Reading a nanobody interface through its mutations

Target, a BEN domain-containing protein from Araneus ventricosus: MKYRDLKKKYKLSKKNKEKVETENPDLVKIGQHLHIDKHRLALCRVTDFSKYTCDLMDVVFGRENLATSVLRGIKGTSKKVLDPNYVSDIQGHVACKFNVNVSLVRATMRNKLNSASKAVKCEKMQ

Starting nanobody, numbered sequentially along its chain: DVQLQASGGGSVQAGGSLRLSCVASQNIFSGSVMGWYRQVPGSQRERVALIVDGAEDYAGSVEGRFTISRDNAKNSIYLQMNNLKPEDSAVYYCRAEYDEDYWGQGTQVTVSS

This is the structural model for those sequences.
């Protein structure tokens, strides 16, 4: 492989990396780890922190994951724990955006998960 | 159909106290974000105090003077307002959020200097 061919291959690889970063201008970074579609983020209700938190959780995790997951696996539950990095990013973002205590955001996230689990339970009526 | 009924407003001199109450027609407080908002004519409603489970949050202008509390057995939340100032004069609305937004009818608070 000639030097000129290797240089061309290297330059193309670098261009592809820059193109990938450029071709995804629709992503918004939230906190240190989350990248969210800006159009879906724009559809989240911003009238209050609780609606925004719930809509953002639907965007980040999806309704199915929320129905089967918890914030902490403190007890020996078999339920999946939400990614703690994403949970932390959501909490910090919402608390800052709405100027509310992180504790309110955390409690709202827990209640959202409880409501999602209740919806699945209601399909199996007693 | 959830209904919220706010009461306890009135007229008071600056430095005085009032206690607002909000009663829900159903047991919706577990898992709900409850709170008090206030509005002066021509302005948007502003957040005063929020409570969800044991977590509380206050607007900076009322912190240290107002206390939100909850009594799940009575389906009620309260706002204890101490050291009232003329700028606290407004219609106060309680709010519950669970699946939908529920607002009380409001109660007028008037603080004279």
């Amino acid at each position: 492989m000639k030097y000129r061919d290797l240089k061309k291959k290297y330059k193309l690889s670098k261009k592809n990396k820059e193109k990938v970063e450029t071709e995804n201008p629709d992503l918004v970074k939230i906190g240190q780890h989350l990248h969210i579609d800006k159009h879906r983020l724009a559809l989240c209700r911003v009238t209050d922190f609780s609606k925004y938190t719930c809509d953002l959780m639907d965007v980040v995790f999806g309704r199915e994951n929320l129905a089967t997951s918890v914030l902490r696996g403190i007890k020996g539950t078999s339920k999946k724990v939400l990614d703690p990095n994403y949970v932390s990013d959501i909490q910090g973002h919402v608390a800052c955006k709405f100027n509310v205590n992180v504790s309110l955001v955390r409690a709202t996230m827990r209640n959202k998960l409880n409501s999602a689990s209740k919806a699945v339970k209601c399909e199996k009526m007693q | 159909d959830v209904q919220l009924q706010a009461s306890g407003g009135g007229s008071v001199q600056a430095g005085g106290s009032l206690r607002l109450s909000c009663v829900a027609s159903q047991n919706i407080f577990s898992g709900s974000v409850m709170g008090w908002y206030r509005q002066v004519p021509g302005s948007q409603r502003e957040r005063v105090a929020l409570i969800v489970d044991g977590a509380e949050d206050y607007a900076g202008s009322v912190e240290g003077r107002f206390t939100i509390s909850r009594d799940n057995a009575k389906n009620s939340i309260y706002l204890q307002m101490n050291n009232l100032k003329p700028e606290d004069s407004a219609v106060y609305y309680c709010r519950a959020e669970y699946d939908e937004d529920y607002w009380g009818q409001g109660t007028q608070v008037t603080v004279s200097s």

The target site combines helical residues (Phe49 to Lys51, Phe98, and a stretch from Ser103 to Asn111) with loop residues (Asp48 and Asn99 to Asn101). Every structure and outcome here is computed, not measured. Each round mutates the nanobody's working design, the best so far, and is judged against it.

Round 1. E97K changes CDR3's Glu97, which forms a salt bridge with target Lys51 and a hydrogen bond with Ser50, near the like-charged Asp48. Is the variant an improvement?

Prediction: No, it is a large step backward. No reliable pose emerges, perhaps because the reversed charge repels target Lys51.

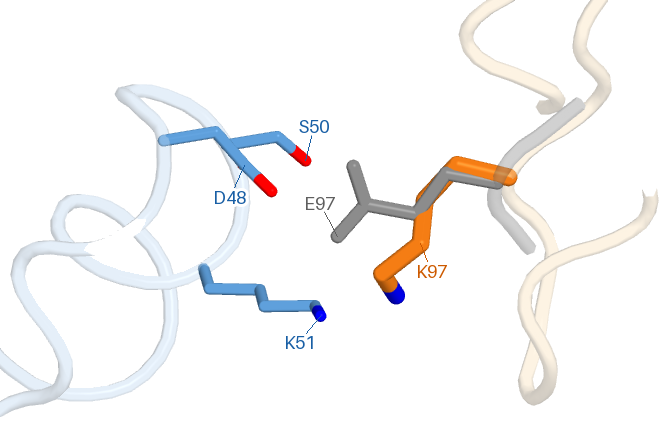
E97K beside target Asp48, Ser50 and Lys51, with the old side chain gray, the new one orange and the target blue. The close-ups each come from a single predicted structure, whose polar contacts are dashed; a bond that most other predictions lack is treated as absent in the text.

Round 2. L50F/Y98L alters CDR2's Leu50, which rests against target Phe49 and Leu104, and CDR3's Tyr98, which grazes target Ser115 and Lys118. Does the pair gain affinity?

Prediction: No, it sharply reduces affinity. The pose becomes uncertain. The larger ring may crowd the interface, but neither mutation is tested alone.

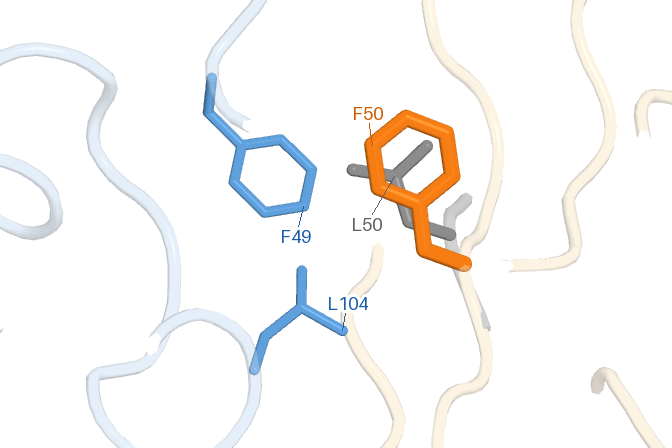
L50F with target Phe49 and Leu104.

Round 3. A55T replaces CDR2's Ala55, which lies against target Ser103 and Leu104. Is it likely to harm binding?

Prediction: Yes, likely very harmful. The model cannot settle on a pose, suggesting that a branched side chain fits poorly against this helix.

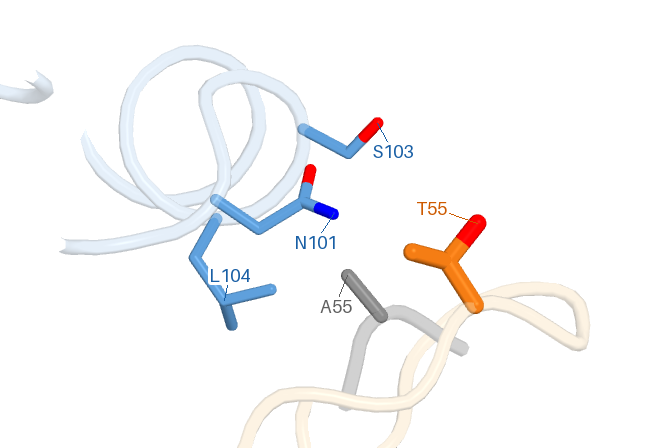
A55T with target Asn101, Ser103 and Leu104.

Round 4. R95T replaces CDR3's Arg95, which pairs with target Asp48 while lying near the positive Lys51. Does it improve on the working design?

Prediction: No, it is far worse. No dependable pose remains, plausibly because threonine has neither the reach nor the charge to engage target Asp48.

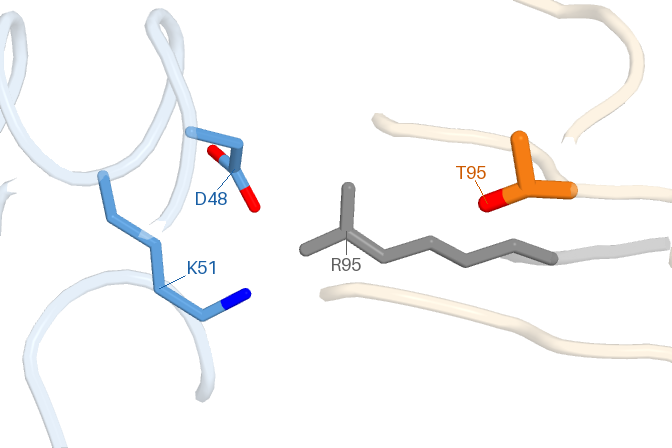
R95T with target Asp48 and Lys51.

Round 5. E56T changes CDR2's Glu56, whose backbone hydrogen-bonds to target Asn101. Does it raise affinity?

Prediction: Yes, affinity improves, and E56T is carried forward. Thr56 makes the same backbone bond, so the contacts do not explain the gain. Threonine's preference for extended backbones might help.

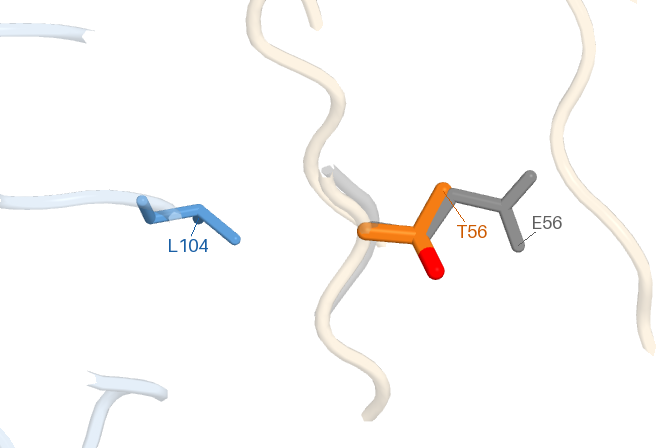
E56T near target Leu104.

Round 6. V52L/Y98G changes CDR2's Val52, which touches target Leu104 and Ala107, and the binder's Tyr98, now without a steady contact. Is the pair likely to be harmful?

Prediction: No, likely beneficial, and both join the working design. Leu52 reaches along the target helix to Ala107, Thr108 and Asn111, while Gly98's backbone hydrogen-bonds to target Lys51. Binder Glu97 settles against target Asp48 but gives up its salt bridge to Lys51, and binder Asp53 loses its bridge to target Arg110. Longer reach or a more flexible CDR3 could each be responsible.

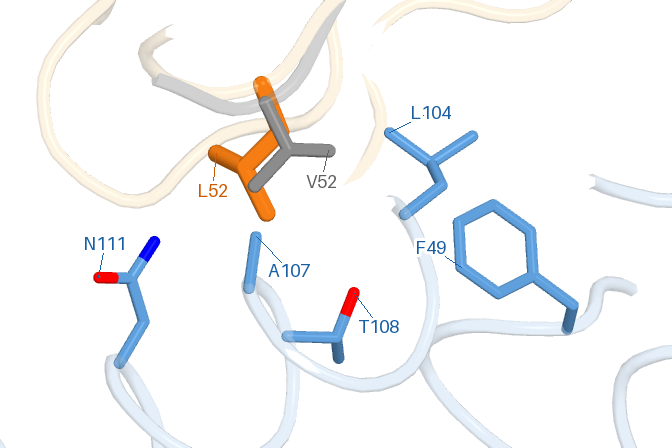
V52L with target Phe49, Leu104, Ala107, Thr108 and Asn111.

Round 7. E100G removes the side chain of CDR3's Glu100, which has no lasting target contact. Is this an improvement?

Prediction: No, it is a step backward. Gly100 makes no steady contact either, but target Lys51 trades its bond with binder Gly98 for a salt bridge with Glu97. The effect may work indirectly, through loop shape.

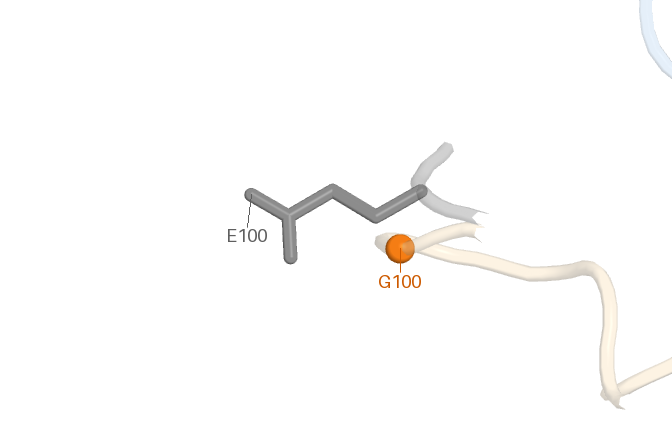
E100G, with no target residue close enough to draw.

Round 8. R95M replaces binder Arg95, still paired with target Asp48 and close to Lys51. Does affinity increase?

Prediction: No, it falls steeply. Met95 finds no stable partner, although binder Asp53 gains a hydrogen bond to target Asn111. Since threonine and methionine both fare badly, length alone seems unable to substitute for arginine's charged tip.

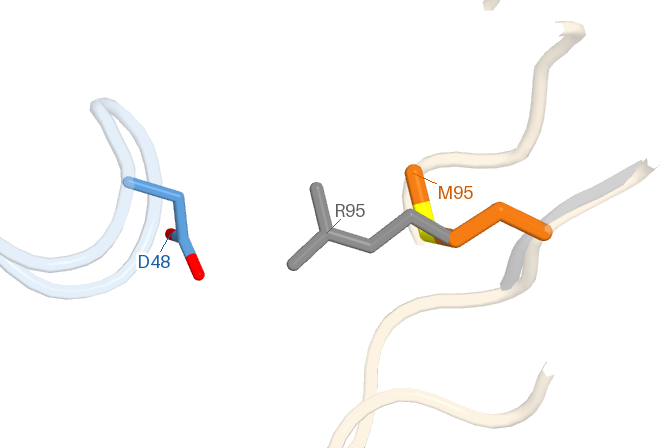
R95M with target Asp48.

Round 9. D57G changes CDR2's Asp57, which nestles against target Val100 and Asn101 and hydrogen-bonds to the latter's backbone. Is harm to binding likely?

Prediction: Yes, severe harm. Gly57 only brushes target Asn101 and Leu104, and the backbone bonds from binder Thr56 and Gly98 disappear. Aspartate probably anchors CDR2 to the target loop.

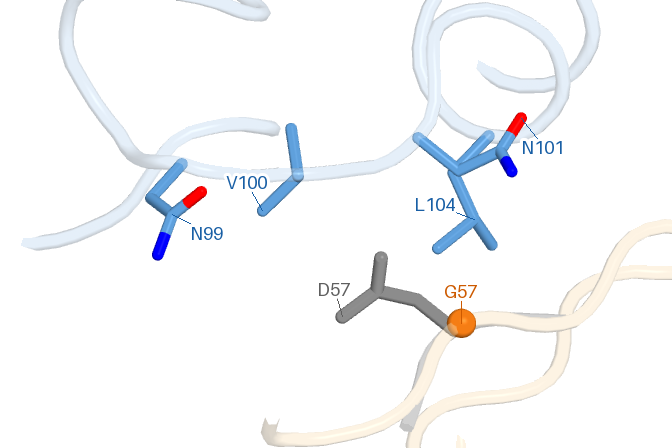
D57G with target Asn99, Val100, Asn101 and Leu104.

Round 10. A55H puts a ring where binder Ala55 meets target Ser103 and Leu104. Does the variant beat the working design?

Prediction: No, it falls far behind. His55 keeps those neighbours and adds target Ala107, and binder Gly31 bonds to target Asn111, but the link from binder Gly98 to target Lys51 is lost. The extra bulk may shift the whole nanobody.

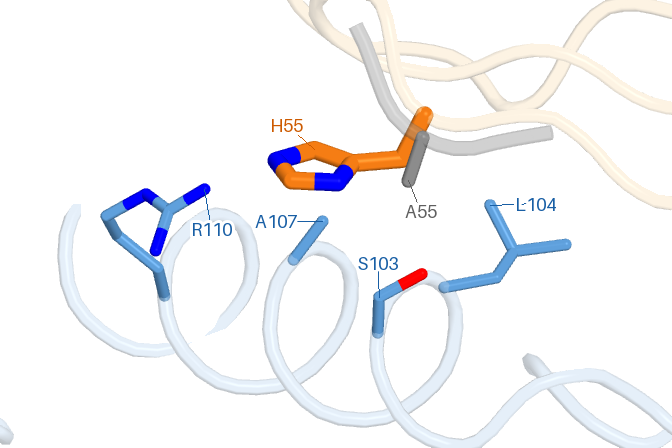
A55H with target Ser103, Leu104, Ala107 and Arg110.

Round 11. D57E lengthens binder Asp57, which touches target Val100 and bonds to the Asn101 backbone. Is this a gain-of-affinity mutation?

Prediction: No, affinity drops greatly. The binding pose is no longer well defined. Because the charge is unchanged, the acid's exact reach probably matters.

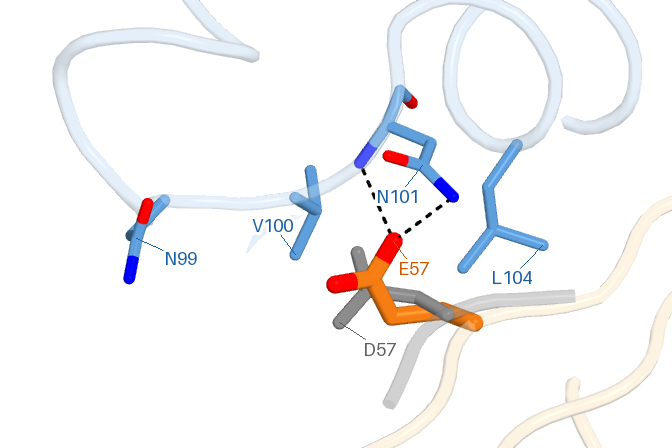
D57E with target Asn99, Val100, Asn101 and Leu104.

Round 12. G31L/G98W enlarges CDR1's Gly31, in slight contact with target Asn111, and CDR3's Gly98, backbone-bonded to target Lys51. Is the pair likely to hurt binding?

Prediction: Yes, likely harmful. Leu31 makes a backbone hydrogen bond to target Asn111, but Trp98 holds no steady contact. Losing the bond to Lys51 may be the cost, though either mutation could be to blame.

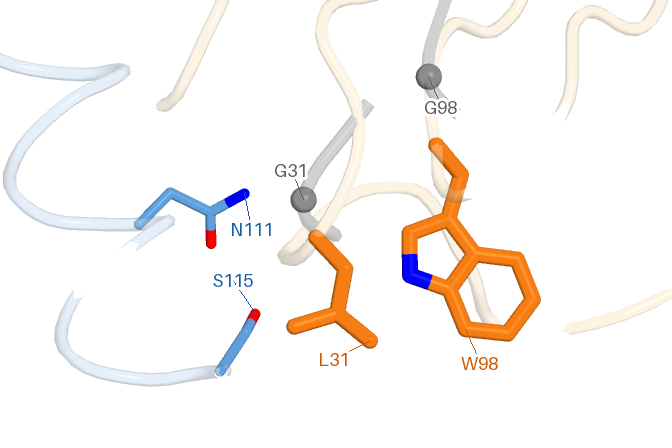
G31L/G98W with target Asn111 and Ser115.

Round 13. E97F replaces binder Glu97, which hydrogen-bonds to target Ser50 and presses against the like-charged Asp48. Is it an improvement?

Prediction: Yes, an improvement, and E97F is kept. Phe97 lies across target Asp48, Phe49 and Ser50, while binder Arg95 loses both its salt bridge to Asp48 and its proximity to Lys51. A neutral ring plausibly adds packing while avoiding the repulsion that either glutamate or lysine would face here.

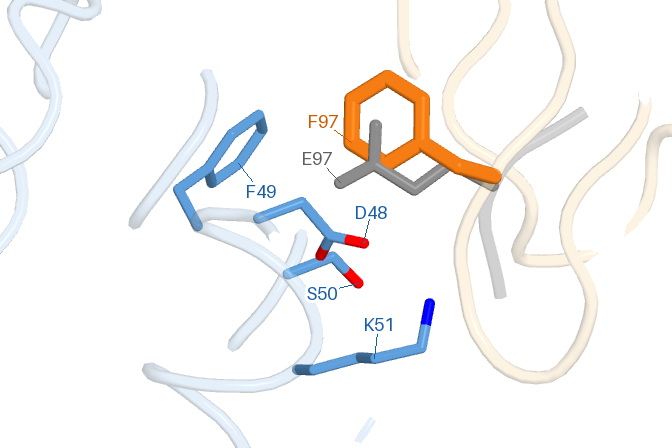
E97F with target Asp48, Phe49, Ser50 and Lys51.

Round 14. A55G removes the methyl group that binder Ala55 sets against target Ser103 and Leu104. Does it strengthen binding?

Prediction: No, it greatly weakens binding. The model offers no trustworthy pose. With threonine and histidine also poor, alanine seems to fill a small space that glycine leaves empty.

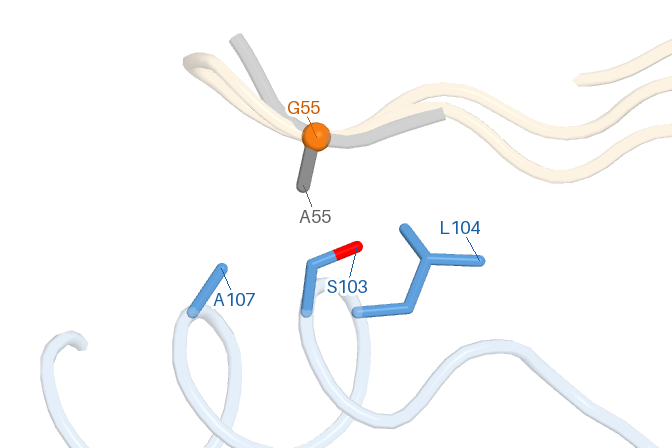
A55G laid onto the earlier design's pose, with target Ser103, Leu104 and Ala107.

Round 15. L50F/D101T changes binder Leu50, which contacts target Leu104, and CDR3's Asp101, which forms a salt bridge with target Lys51 near the like-charged Asp48. Is the pair likely to be harmful?

Prediction: Yes, likely very harmful. Phe50 touches target Phe49, Val100 and Leu104, while Thr101 merely skims Asp48 and Lys51. Binder Arg95 regains its salt bridge, but framework Arg47 loses its bond to the target's Phe98 backbone, and binder Asp57 leaves target Leu104. Crowding by the ring, loss of the acid, or both may be at work.

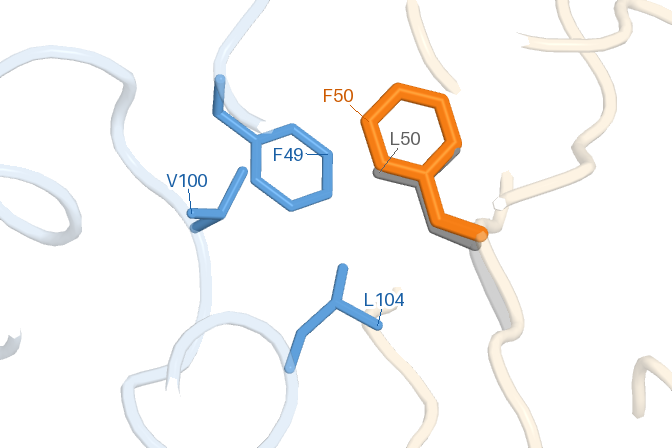
L50F with target Phe49, Val100 and Leu104.

Round 16. V33S changes CDR1's Val33, which leans on target Phe49. Is the variant better than the working design?

Prediction: No, it is a step backward. Ser33 hardly reaches the ring. Binder Asp53 gains a hydrogen bond to target Asn111 and binder Arg95 a salt bridge to Asp48, but these apparently cannot make up for the lost hydrophobic contact.

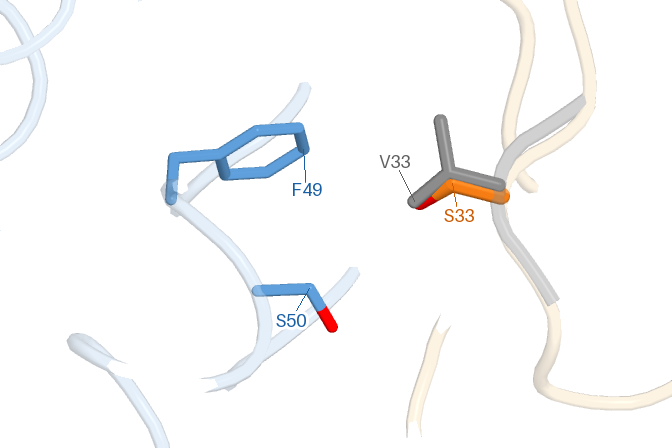
V33S with target Phe49 and Ser50.

Round 17. D57K reverses the charge of binder Asp57, which touches target Val100, Asn101 and Leu104 and bonds to the Asn101 backbone. Does affinity improve?

Prediction: No, it is heavily reduced. Lys57 lies along target Asn99 and Asn101 without that bond. Together with glycine and glutamate, this points to a need for a short hydrogen-bond acceptor.

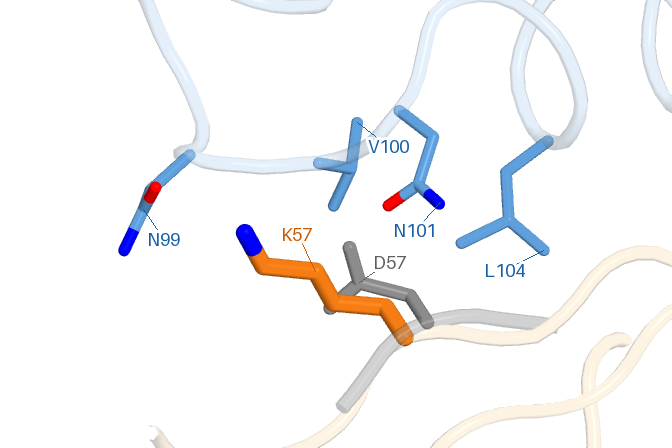
D57K with target Asn99, Val100, Asn101 and Leu104.

The best design overall carries V52L/E56T/E97F/Y98G. It has a confidently modelled interface and is predicted to bind far better than the start.

Its sequence: DVQLQASGGGSVQAGGSLRLSCVASQNIFSGSVMGWYRQVPGSQRERVALILDGATDYAGSVEGRFTISRDNAKNSIYLQMNNLKPEDSAVYYCRAFGDEDYWGQGTQVTVSS

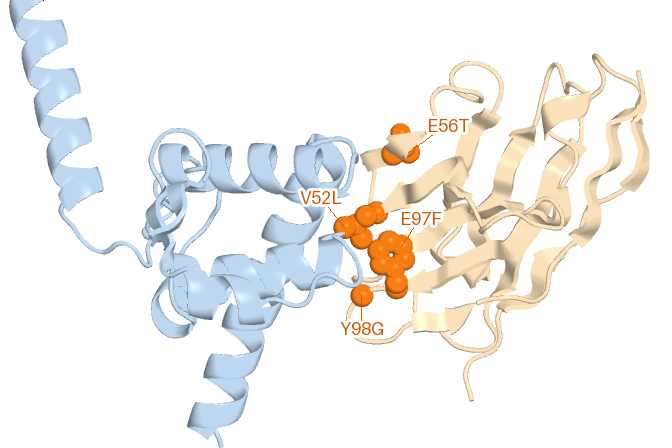
The final complex, with the target pale blue, the binder pale orange and the side chains that differ from the start as orange spheres.

The predictions favor hydrophobic cover for target Phe49, supplied by binder Val33 and Phe97, and a close fit along the target helix from Ser103 to Thr108, supplied by binder Leu50, Ala55 and Leu52. At the target's Phe98 to Asn101 stretch, they favor hydrogen bonds from the short acid Asp57, the Thr56 backbone and Arg47, which is never varied. Target Lys51 is met by binder Asp101 and the Gly98 backbone. The binder's Leu50, Leu52, Gly98 and Asp101 are only ever tested in paired mutations, so their individual worth is less certain.

The predictions also favor keeping binder Glu100, despite its lack of contacts, and Arg95, although that was tested only before Phe97 arrived and its salt bridge vanished. They disfavor growing or shrinking Ala55, changing the length or charge of Asp57, and placing serine at binder position 33 or lysine at 97. Both variants carrying Phe50 also fare badly. Added contacts alone are a poor guide on this surface, where a side chain's size and reach appear to count for more.